The surface this antibody Fv covered on carbon monoxide dehydrogenase operon G protein, from Rhodobacterales, had two parts: a helical stretch near the N-terminus with its flanking loops, and the end of the last helix with its acidic tail.

Target sequence: MELSGSRVIAADIDAVWAHLNNPDTLRACIPGCEELTGSPEEGFAATVKQKVGPVSATFKGEVTLENVIPGQSYTIVGEGKGGVAGFAKGSADVVLATVEGGTALTYNATAKVGGKLAQLGNRIIGGFAKKMADQFFERFQQTVEGTDA

Starting design: VH: DVQLQESGPSLVKPSQTLSLTCSVTGDSITSGSWSWIRKFPGNRLEYMGYVRYSGSTRYNPSLKSRISITRDTSKNQYYLDLNSVTTEDTATYYCANHGRAYWGQGTLVTVSA VL: DIVLTQSPATLSVTPGNSVSLSCRASQSIYKFLHWYQQKSHESPRLLIKYATILESGIPSRFSGSGSGTDFTLSINSVETEDFGMYFCQQNNVPPATFGGGTKLEIK

Modelled complex:
Amino acid sequence: MELSGSRVIAADIDAVWAHLNNPDTLRACIPGCEELTGSPEEGFAATVKQKVGPVSATFKGEVTLENVIPGQSYTIVGEGKGGVAGFAKGSADVVLATVEGGTALTYNATAKVGGKLAQLGNRIIGGFAKKMADQFFERFQQTVEGTDA
Amino acid sequence: DVQLQESGPSLVKPSQTLSLTCSVTGDSITSGSWSWIRKFPGNRLEYMGYVRYSGSTRYNPSLKSRISITRDTSKNQYYLDLNSVTTEDTATYYCANHGRAYWGQGTLVTVSA
Amino acid sequence: DIVLTQSPATLSVTPGNSVSLSCRASQSIYKFLHWYQQKSHESPRLLIKYATILESGIPSRFSGSGSGTDFTLSINSVETEDFGMYFCQQNNVPPATFGGGTKLEIK
Repeated sequence: MELSGSRVIAADIDAVWAHLNNPDTLRACIPGCEELTGSPEEGFAATVKQKVGPVSATFKGEVTLENVIPGQSYTIVGEGKGGVAGFAKGSADVVLATVEGGTALTYNATAKVGGKLAQLGNRIIGGFAKKMADQFFERFQQTVEGTDA
Repeated sequence: DVQLQESGPSLVKPSQTLSLTCSVTGDSITSGSWSWIRKFPGNRLEYMGYVRYSGSTRYNPSLKSRISITRDTSKNQYYLDLNSVTTEDTATYYCANHGRAYWGQGTLVTVSA
Repeated sequence: DIVLTQSPATLSVTPGNSVSLSCRASQSIYKFLHWYQQKSHESPRLLIKYATILESGIPSRFSGSGSGTDFTLSINSVETEDFGMYFCQQNNVPPATFGGGTKLEIK
């Protein structure tokens, strides 16, 4: 399934790019994230606790950054496994551009799930995926705009 | 280009409130974040706090009970109030924009009886 | 608060030589480290942002490196106008904090 969105973040593009690669920012912005370690160069190991409808699980997985054009764009690629709940895989193309008022951040993402999660159906999974993306980028915008100037 | 200018008294008595104005031209304070920074004798710099485009503020915890940063968007000005000053608040006070690419020239405030 | 330790406190150099100034953070600040120059009777001047990015209008003899806790400002072939104070500043962990400074002076 696919989803996209955009936001204008009131900060310059160098600040936004720095935050997109900061493990502390990413840890704070991922809903349910209990642990995130690693680096942009090596990838990240993550532990995320989530509930999708009646299905609850702690997902363990990794996130890597690919097709990196510094200060401009990259692709986030992630996957995680939650035992009996199943698995989740996804990628997101993230693009930055300087605009009036700050930096426009645009993303286009795809996601796939399996196991019990897949049994919930496209409507529930799609709603959850959109909620997660919206929460991530809301927290991200608040973090970037709240960093001491 | 963006220009910032501090103004206010150069001498304040202990226990009074230090009040400064930053006047901004070339950009709107309803965009980005706008900060106060001070430099003590002996070259120590301290980040005091900021006001965001939304009007929300964040303060250095060491000052939180004494500091207030406010703004007047119609004048494109933002303000520092520091309550209950002591001689240890003697410093050069600077205002700066988001990213600190532009600073005011600084104003020395002496706290002395 | 994050403590930034700058060393040396004073660095004497003959113009034309190259120097490196150190800034060490008490915990990881990733790349959220910025360098400023302050000459006598002037406001701070931003040189390097996010550890490695040269600010527009700053001479290319200035460069920055590092990530995590250890950061370096390098000045290749120091010129007479480069003498003054240098400060590092972090804004990864609130509150933002500054280093104690390095004085660059003529030998």

Residues are numbered sequentially along each chain, not by an antibody scheme. Binder residues are marked VH or VL. At the start, VL lay across target residues D14 to D24, while VH mainly met the target's E145 to A149. Each variant was compared with the reference, the best design up to that point. All structures, and every verdict on whether binding rose, fell or held, came from computation rather than measurement.

## Variant 1: VL 30

VL Y30Q was predicted to destabilize the complex severely. In CDR-L1, the tyrosine had rested on target N21 and N22 and hydrogen-bonded to the N21 backbone. With glutamine, no reliable binding arrangement emerged. Glutamine can form hydrogen bonds too, so the missing ingredient was probably the broad, flat ring.

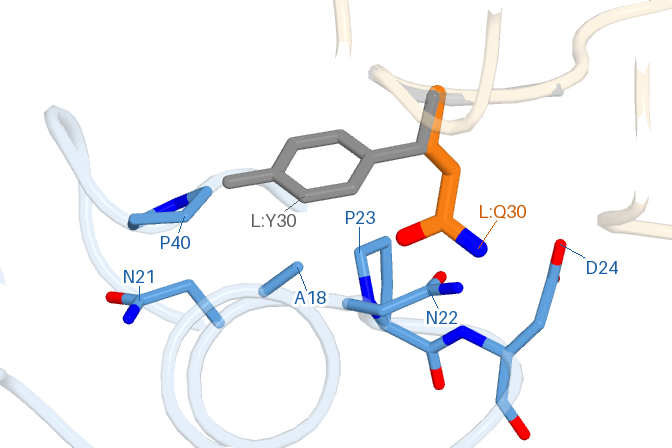
VL Y30Q overlaid on the reference pose near target N21, N22 and P23, with the old side chain gray, the new one orange and target residues blue. Each close-up shows one of several predicted models, with close polar atoms joined by dashes; the description keeps to bonds found in a majority of the models.

## Variant 2: VH 98, VL 53 and VL 92

Together, VH H98S, VL I53T and VL N92L were predicted to destabilize the complex greatly, leaving its geometry uncertain. VH H98 had made no lasting contact, VL I53 had leaned on target D14, and VL N92 had hydrogen-bonded to target N22 and D24. Leucine cannot make those bonds, a plausible cause, although the mutations were not separated.

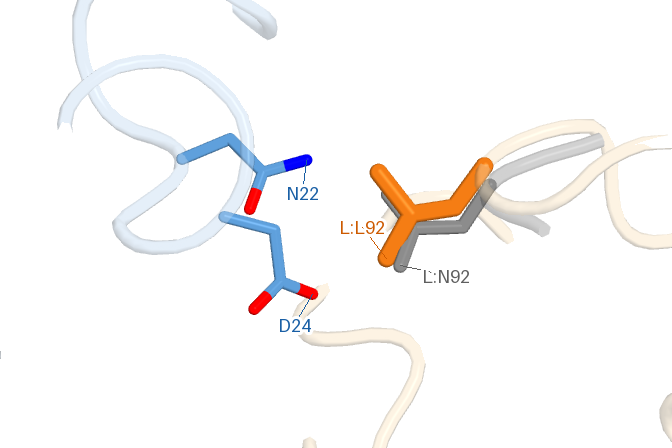
VL N92L overlaid on the reference pose beside target N22 and D24.

## Variant 3: VH 98

VH H98G was predicted to stabilize the complex and became the reference. Where the CDR-H3 histidine had lacked a steady partner, glycine just grazed target A149, and VH R58 gained a hydrogen bond to the target's G146 backbone. Removing the side chain may have given the loop room or flexibility to settle around the tail.

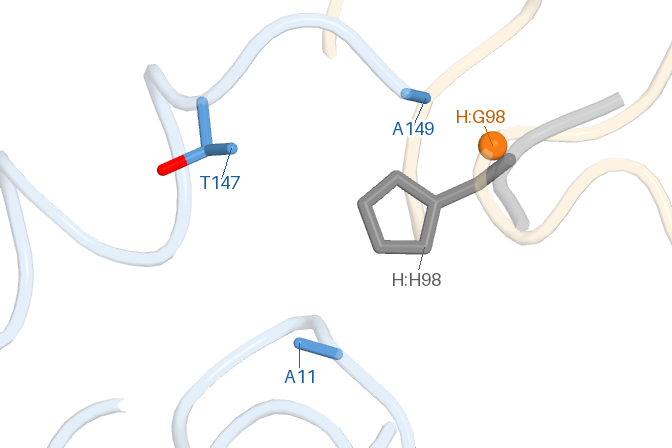
VH H98G near target A11, T147 and A149.

## Variant 4: VH 99 and 101

Pairing VH G99S with VH A101G brought a further predicted stabilization, and both were carried forward. VH S99 brushed target D12 as well as A149, which glycine had already grazed, while VH 101 stayed out of contact. VL Y30 gained packing on target P40, but VH R100 lost its hold on A149. These mixed changes did not clearly explain the gain.

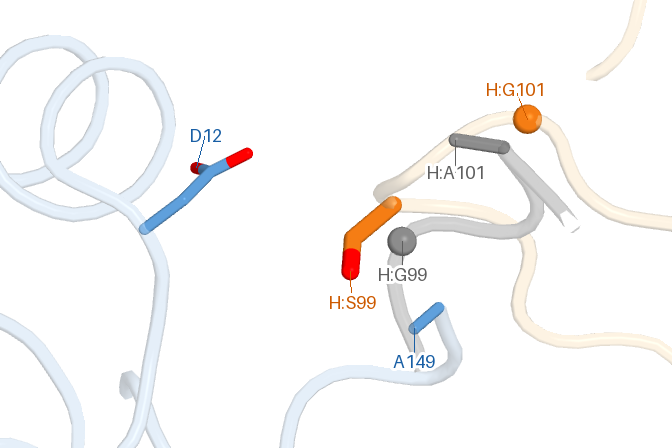
VH G99S and A101G near target D12 and A149.

## Variant 5: VH 53 and VL 30

VH Y53N with VL Y30M was predicted to be strongly destabilizing. VH Y53 had packed on target A10 and E145 and hydrogen-bonded to the latter, while VL Y30 had covered target N21, N22, P23 and P40. The variant could not be placed with confidence. An aromatic ring had gone from each side of the interface, and either loss could have been responsible.

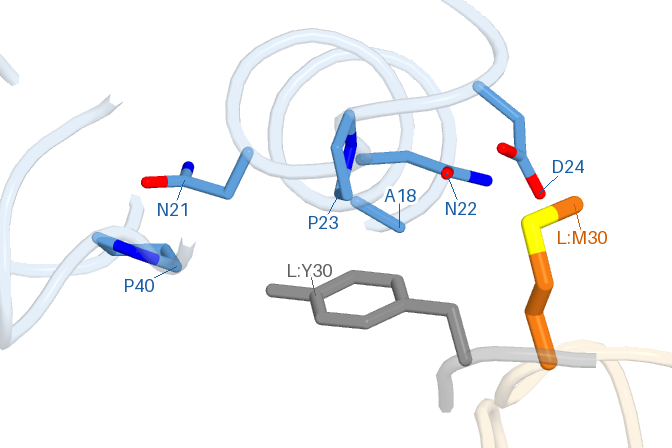
VL Y30M near target N21, N22, P23 and P40.

## Variant 6: VH 98 and VL 91

For VH G98E and VL N91P, the prediction was a large destabilization, with no dependable pose. VL N91 had packed on target T147 and D148 and hydrogen-bonded to the D148 backbone. Proline has no hydrogen-bond donor and constrains its loop. Glutamate, meanwhile, put bulk and negative charge where glycine had skirted the acidic tail. Both could have contributed.

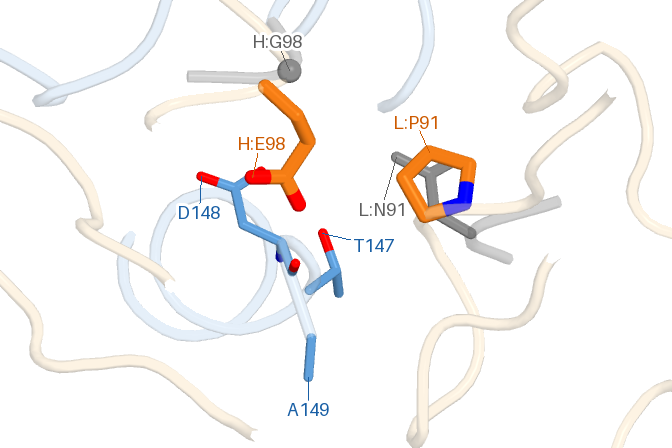
VL N91P and VH G98E near target T147, D148 and A149.

## Variant 7: VH 50 and VL 28

VH Y50S and VL S28N left predicted stability about the same and were not kept. VH 50 gave up its hydrogen bond to the target's G146 backbone and its packing on D148, and VL 28 lost a faint touch on target D24.

Neighbors rearranged: VH Y47 moved its hydrogen bond from the target's A149 backbone to D148, VH R52 traded some E145 contacts for packing on G146, and VL Y30 bonded to D24. Such compensation may explain why the VH 50 ring was dispensable here.

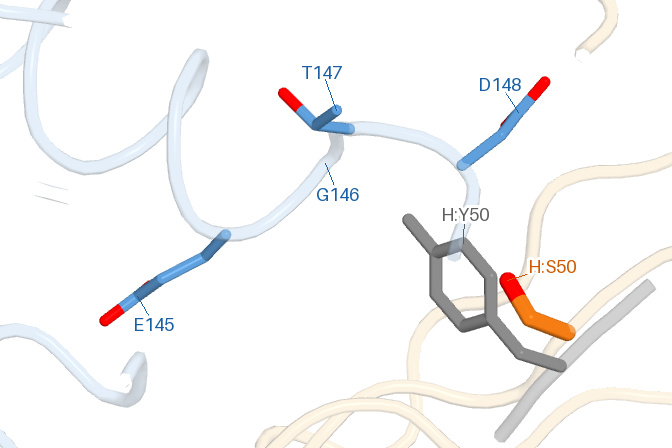
VH Y50S near target E145, G146, T147 and D148.

## Variant 8: VL 30

On its own, VL Y30L was predicted to destabilize the complex sharply. The tyrosine's packing across target N21, N22, P23 and P40, and its bond to the N21 backbone, gave way to an unresolved pose. Hydrophobicity alone seemed insufficient: branched leucine cannot offer a planar face to this patch of amides and prolines.

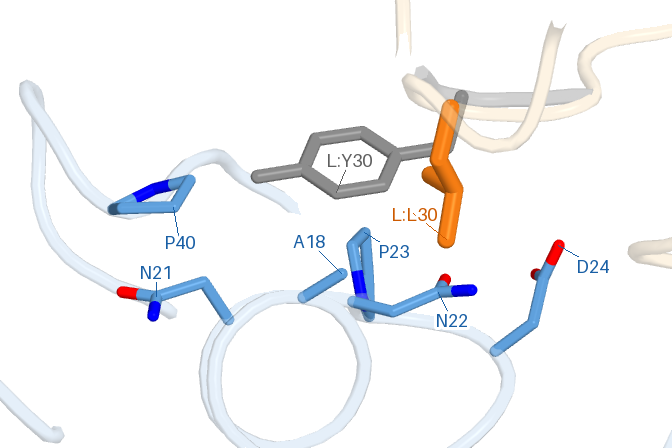
VL Y30L overlaid on the reference pose near target N21, N22, P23 and P40.

## Variant 9: VH 98, VL 32 and VL 91

A major destabilization was predicted for VH G98L, VL F32T and VL N91H, and no trustworthy arrangement was found. VL F32 had lain on target A18, H19 and N22, a surface threonine is probably too small to span. Leucine and histidine also added bulk beside the target's tail, where VH G98 and VL N91 had sat. The individual costs remained unknown.

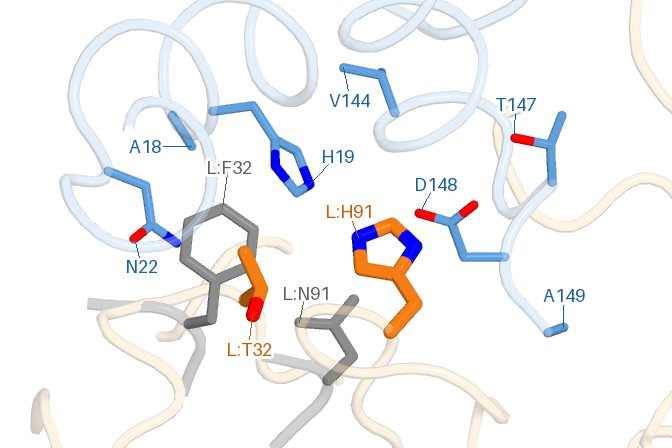
VL N91H and F32T near target A18, H19, N22, T147 and D148.

## Variant 10: VH 31 and VL 28

VH S31P combined with VL S28N was predicted to destabilize the complex markedly. Unlike the serine, the CDR-H1 proline packed on target G101, while VL 28 again left target D24. VH Y53 lost its hydrogen bond to target E145, and VL Y30 shifted from target N21 toward D24. Since VL S28N had been tolerated in variant 7, the proline was the likelier cause, perhaps by tilting the Fv.

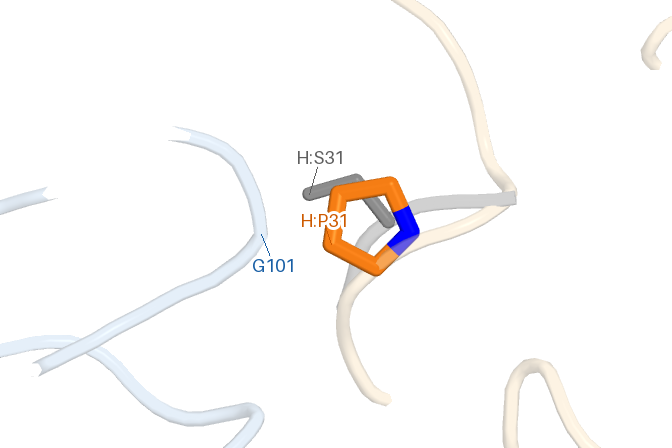
VH S31P beside target G101.

## Variant 11: VH 50, VH 52 and VL 30

VH Y50K, VH R52L and VL Y30F were jointly predicted to stabilize the complex, giving a new reference. VH K50 hydrogen-bonded to the backbone of target E145 and T147, whereas tyrosine had bonded to that of G146. Lysine suits such a site, because a helix's C-terminal end exposes carbonyl oxygens. VH L52 still packed on E145, without arginine's salt bridge or backbone bond.

VL F30 kept the packing on target N21, N22 and P23, but not the P40 contact or the hydrogen bond, suggesting that the ring mattered more than the hydroxyl. VH S35 gained a backbone bond to the tail as VH Y47 and R58 lost theirs. No single mutation could be credited.

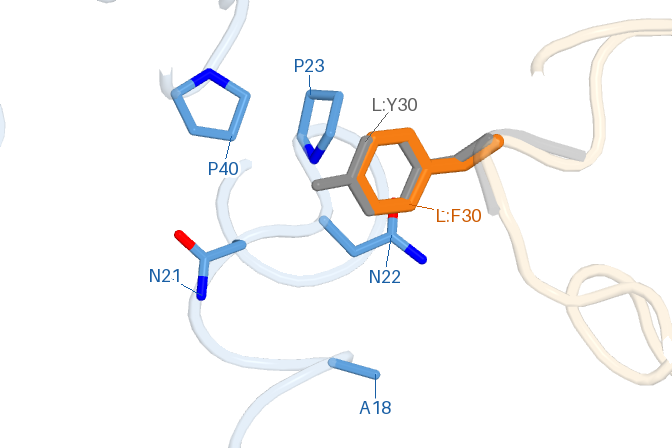
VL Y30F near target N21, N22, P23 and P40.

## Variant 12: VL 29, 31 and 53

Predicted stability was essentially unchanged by VL I29V, K31T and I53T, so the reference stood. None of these positions held a steady contact before or after, VL I53 having by then left target D14. VH R58 picked up packing on target G146. The mutated side chains apparently lay too far out to matter much.

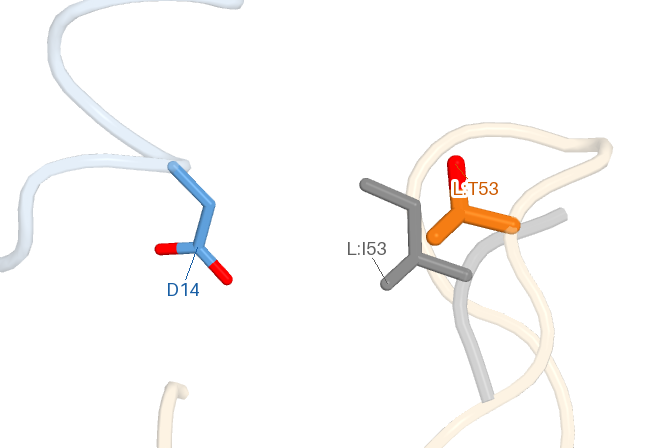
VL I53T near target D14.

## Variant 13: VH 54, VL 53 and VL 55

VH S54N, VL I53T and VL E55V were predicted to stabilize the complex, and all were adopted. Neither the old nor the new residues steadily contacted the target. VH R58 gained packing on target G146 as VH K50 lost it, and VL K49 and Y50 stopped packing on target D14 and A15, respectively. The contacts did not account for the improvement, though removing a negative charge may have helped against an acidic surface.

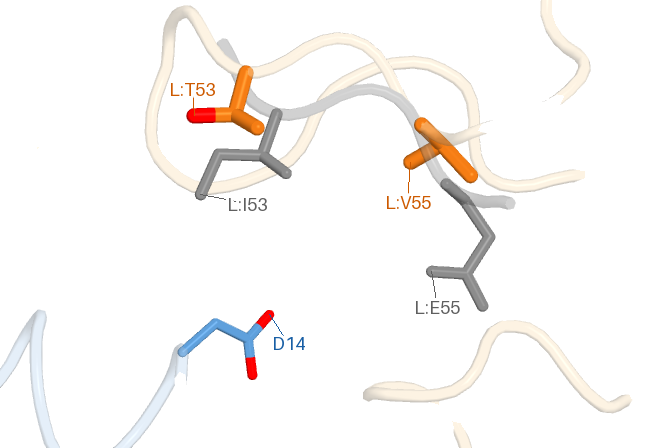
VL I53T and E55V near target D14.

## Variant 14: VL 32

The single mutation VL F32N was predicted to destabilize the complex substantially. Phenylalanine had packed on target A18, H19 and N22, whereas asparagine only skimmed H19 and N22. A short, polar side chain probably left this face of the helix poorly covered.

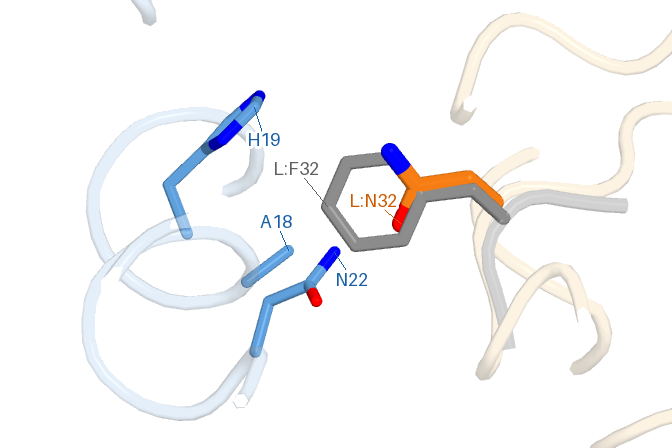
VL F32N near target A18, H19 and N22.

## Variant 15: VL 32

VL F32Y also carried a large predicted destabilization. Although it added only a hydroxyl to the ring lying on target A18, H19 and N22, no convincing pose remained. The site may have lacked room or a partner for that group. With the asparagine result, this suggested a close fit to phenylalanine.

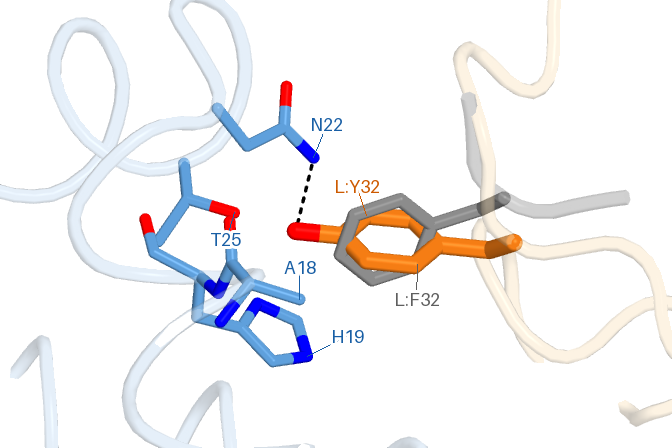
VL F32Y near target A18, H19, N22 and T25.

## Variant 16: VL 30 and 92

VL F30W and VL N92G together were predicted to be heavily destabilizing. Tryptophan retained the packing on target N21, N22 and P23 and extended it to A18, but glycine abandoned the hydrogen bonds to target N22 and D24. Their loss was the more visible defect, although the larger ring may also have fitted poorly.

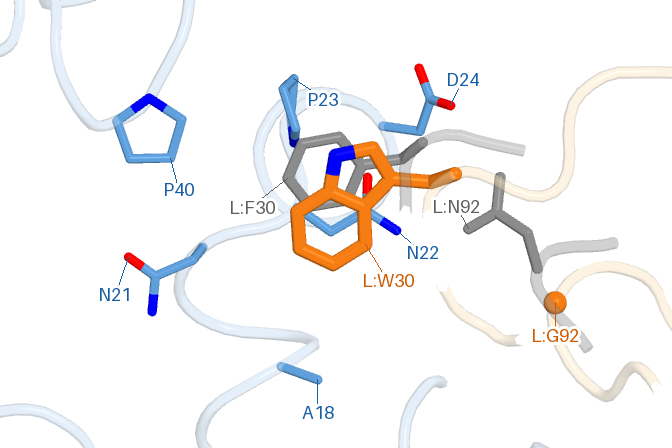
VL F30W and N92G near target A18, N21, N22, P23 and D24.

## Variant 17: VH 99, VL 28 and VL 30

With VH S99R, VL S28G and VL F30I, predicted stability fell steeply and the pose became uncertain. The serines had only grazed the target, VH S99 at D12 and A149 and VL S28 at D24. Isoleucine removed the ring from target N21, N22 and P23, echoing the other non-aromatic replacements, but arginine might also have crowded the tail.

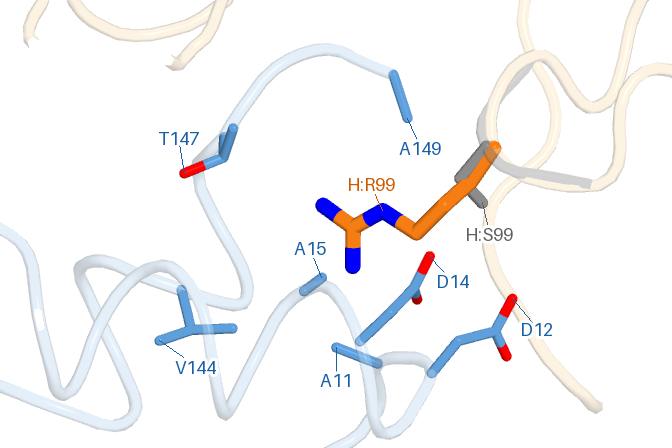
VH S99R overlaid on the reference pose near target D12, D14 and A149.

## The resulting design and the target's preferences

Variant 13 was the best overall, predicted with a confident interface to form a far more stable complex than the starting design. It carried VH Y50K, R52L, S54N, H98G, G99S and A101G, with VL Y30F, I53T and E55V.

Final design: VH: DVQLQESGPSLVKPSQTLSLTCSVTGDSITSGSWSWIRKFPGNRLEYMGKVLYNGSTRYNPSLKSRISITRDTSKNQYYLDLNSVTTEDTATYYCANGSRGYWGQGTLVTVSA VL: DIVLTQSPATLSVTPGNSVSLSCRASQSIFKFLHWYQQKSHESPRLLIKYATTLVSGIPSRFSGSGSGTDFTLSINSVETEDFGMYFCQQNNVPPATFGGGTKLEIK

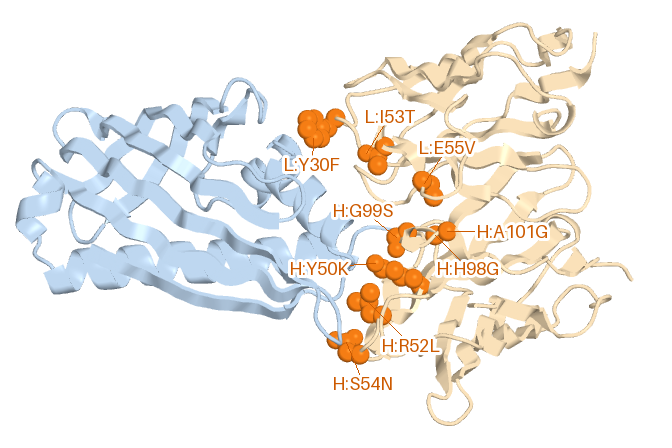
The whole final complex, with the target pale blue, the binder pale orange and side chains that differ from the start as orange spheres.

On the N-terminal patch, the predictions favored phenylalanine or tyrosine at VL 30, over target N21 to P23, and specifically phenylalanine at VL 32, over A18, H19 and N22. They also favored keeping VL N92 as a polar partner for target N22 and D24, though it was never mutated alone. VL Y50 covered target A18, and the positive charges of VH R100 and VL K49 met target D12 and D14.

Around the target's C-terminus, the predictions favored hydrogen-bond donors for the exposed backbone, such as VH K50 and VL N91, with glycine nearby at VH 98. VH Y47 and VL A96 held target D148, VH R58 lay on G146, and VH Y53 covered A10.

The clearest things to avoid were non-aromatic residues at VL 30 and either shrinking or hydroxylating VL F32. On the weaker evidence of combined mutations, the predictions also disfavored bulky residues at VH 98 and 99, proline at VH 31, and replacing VH Y53, VL N91 or VL N92.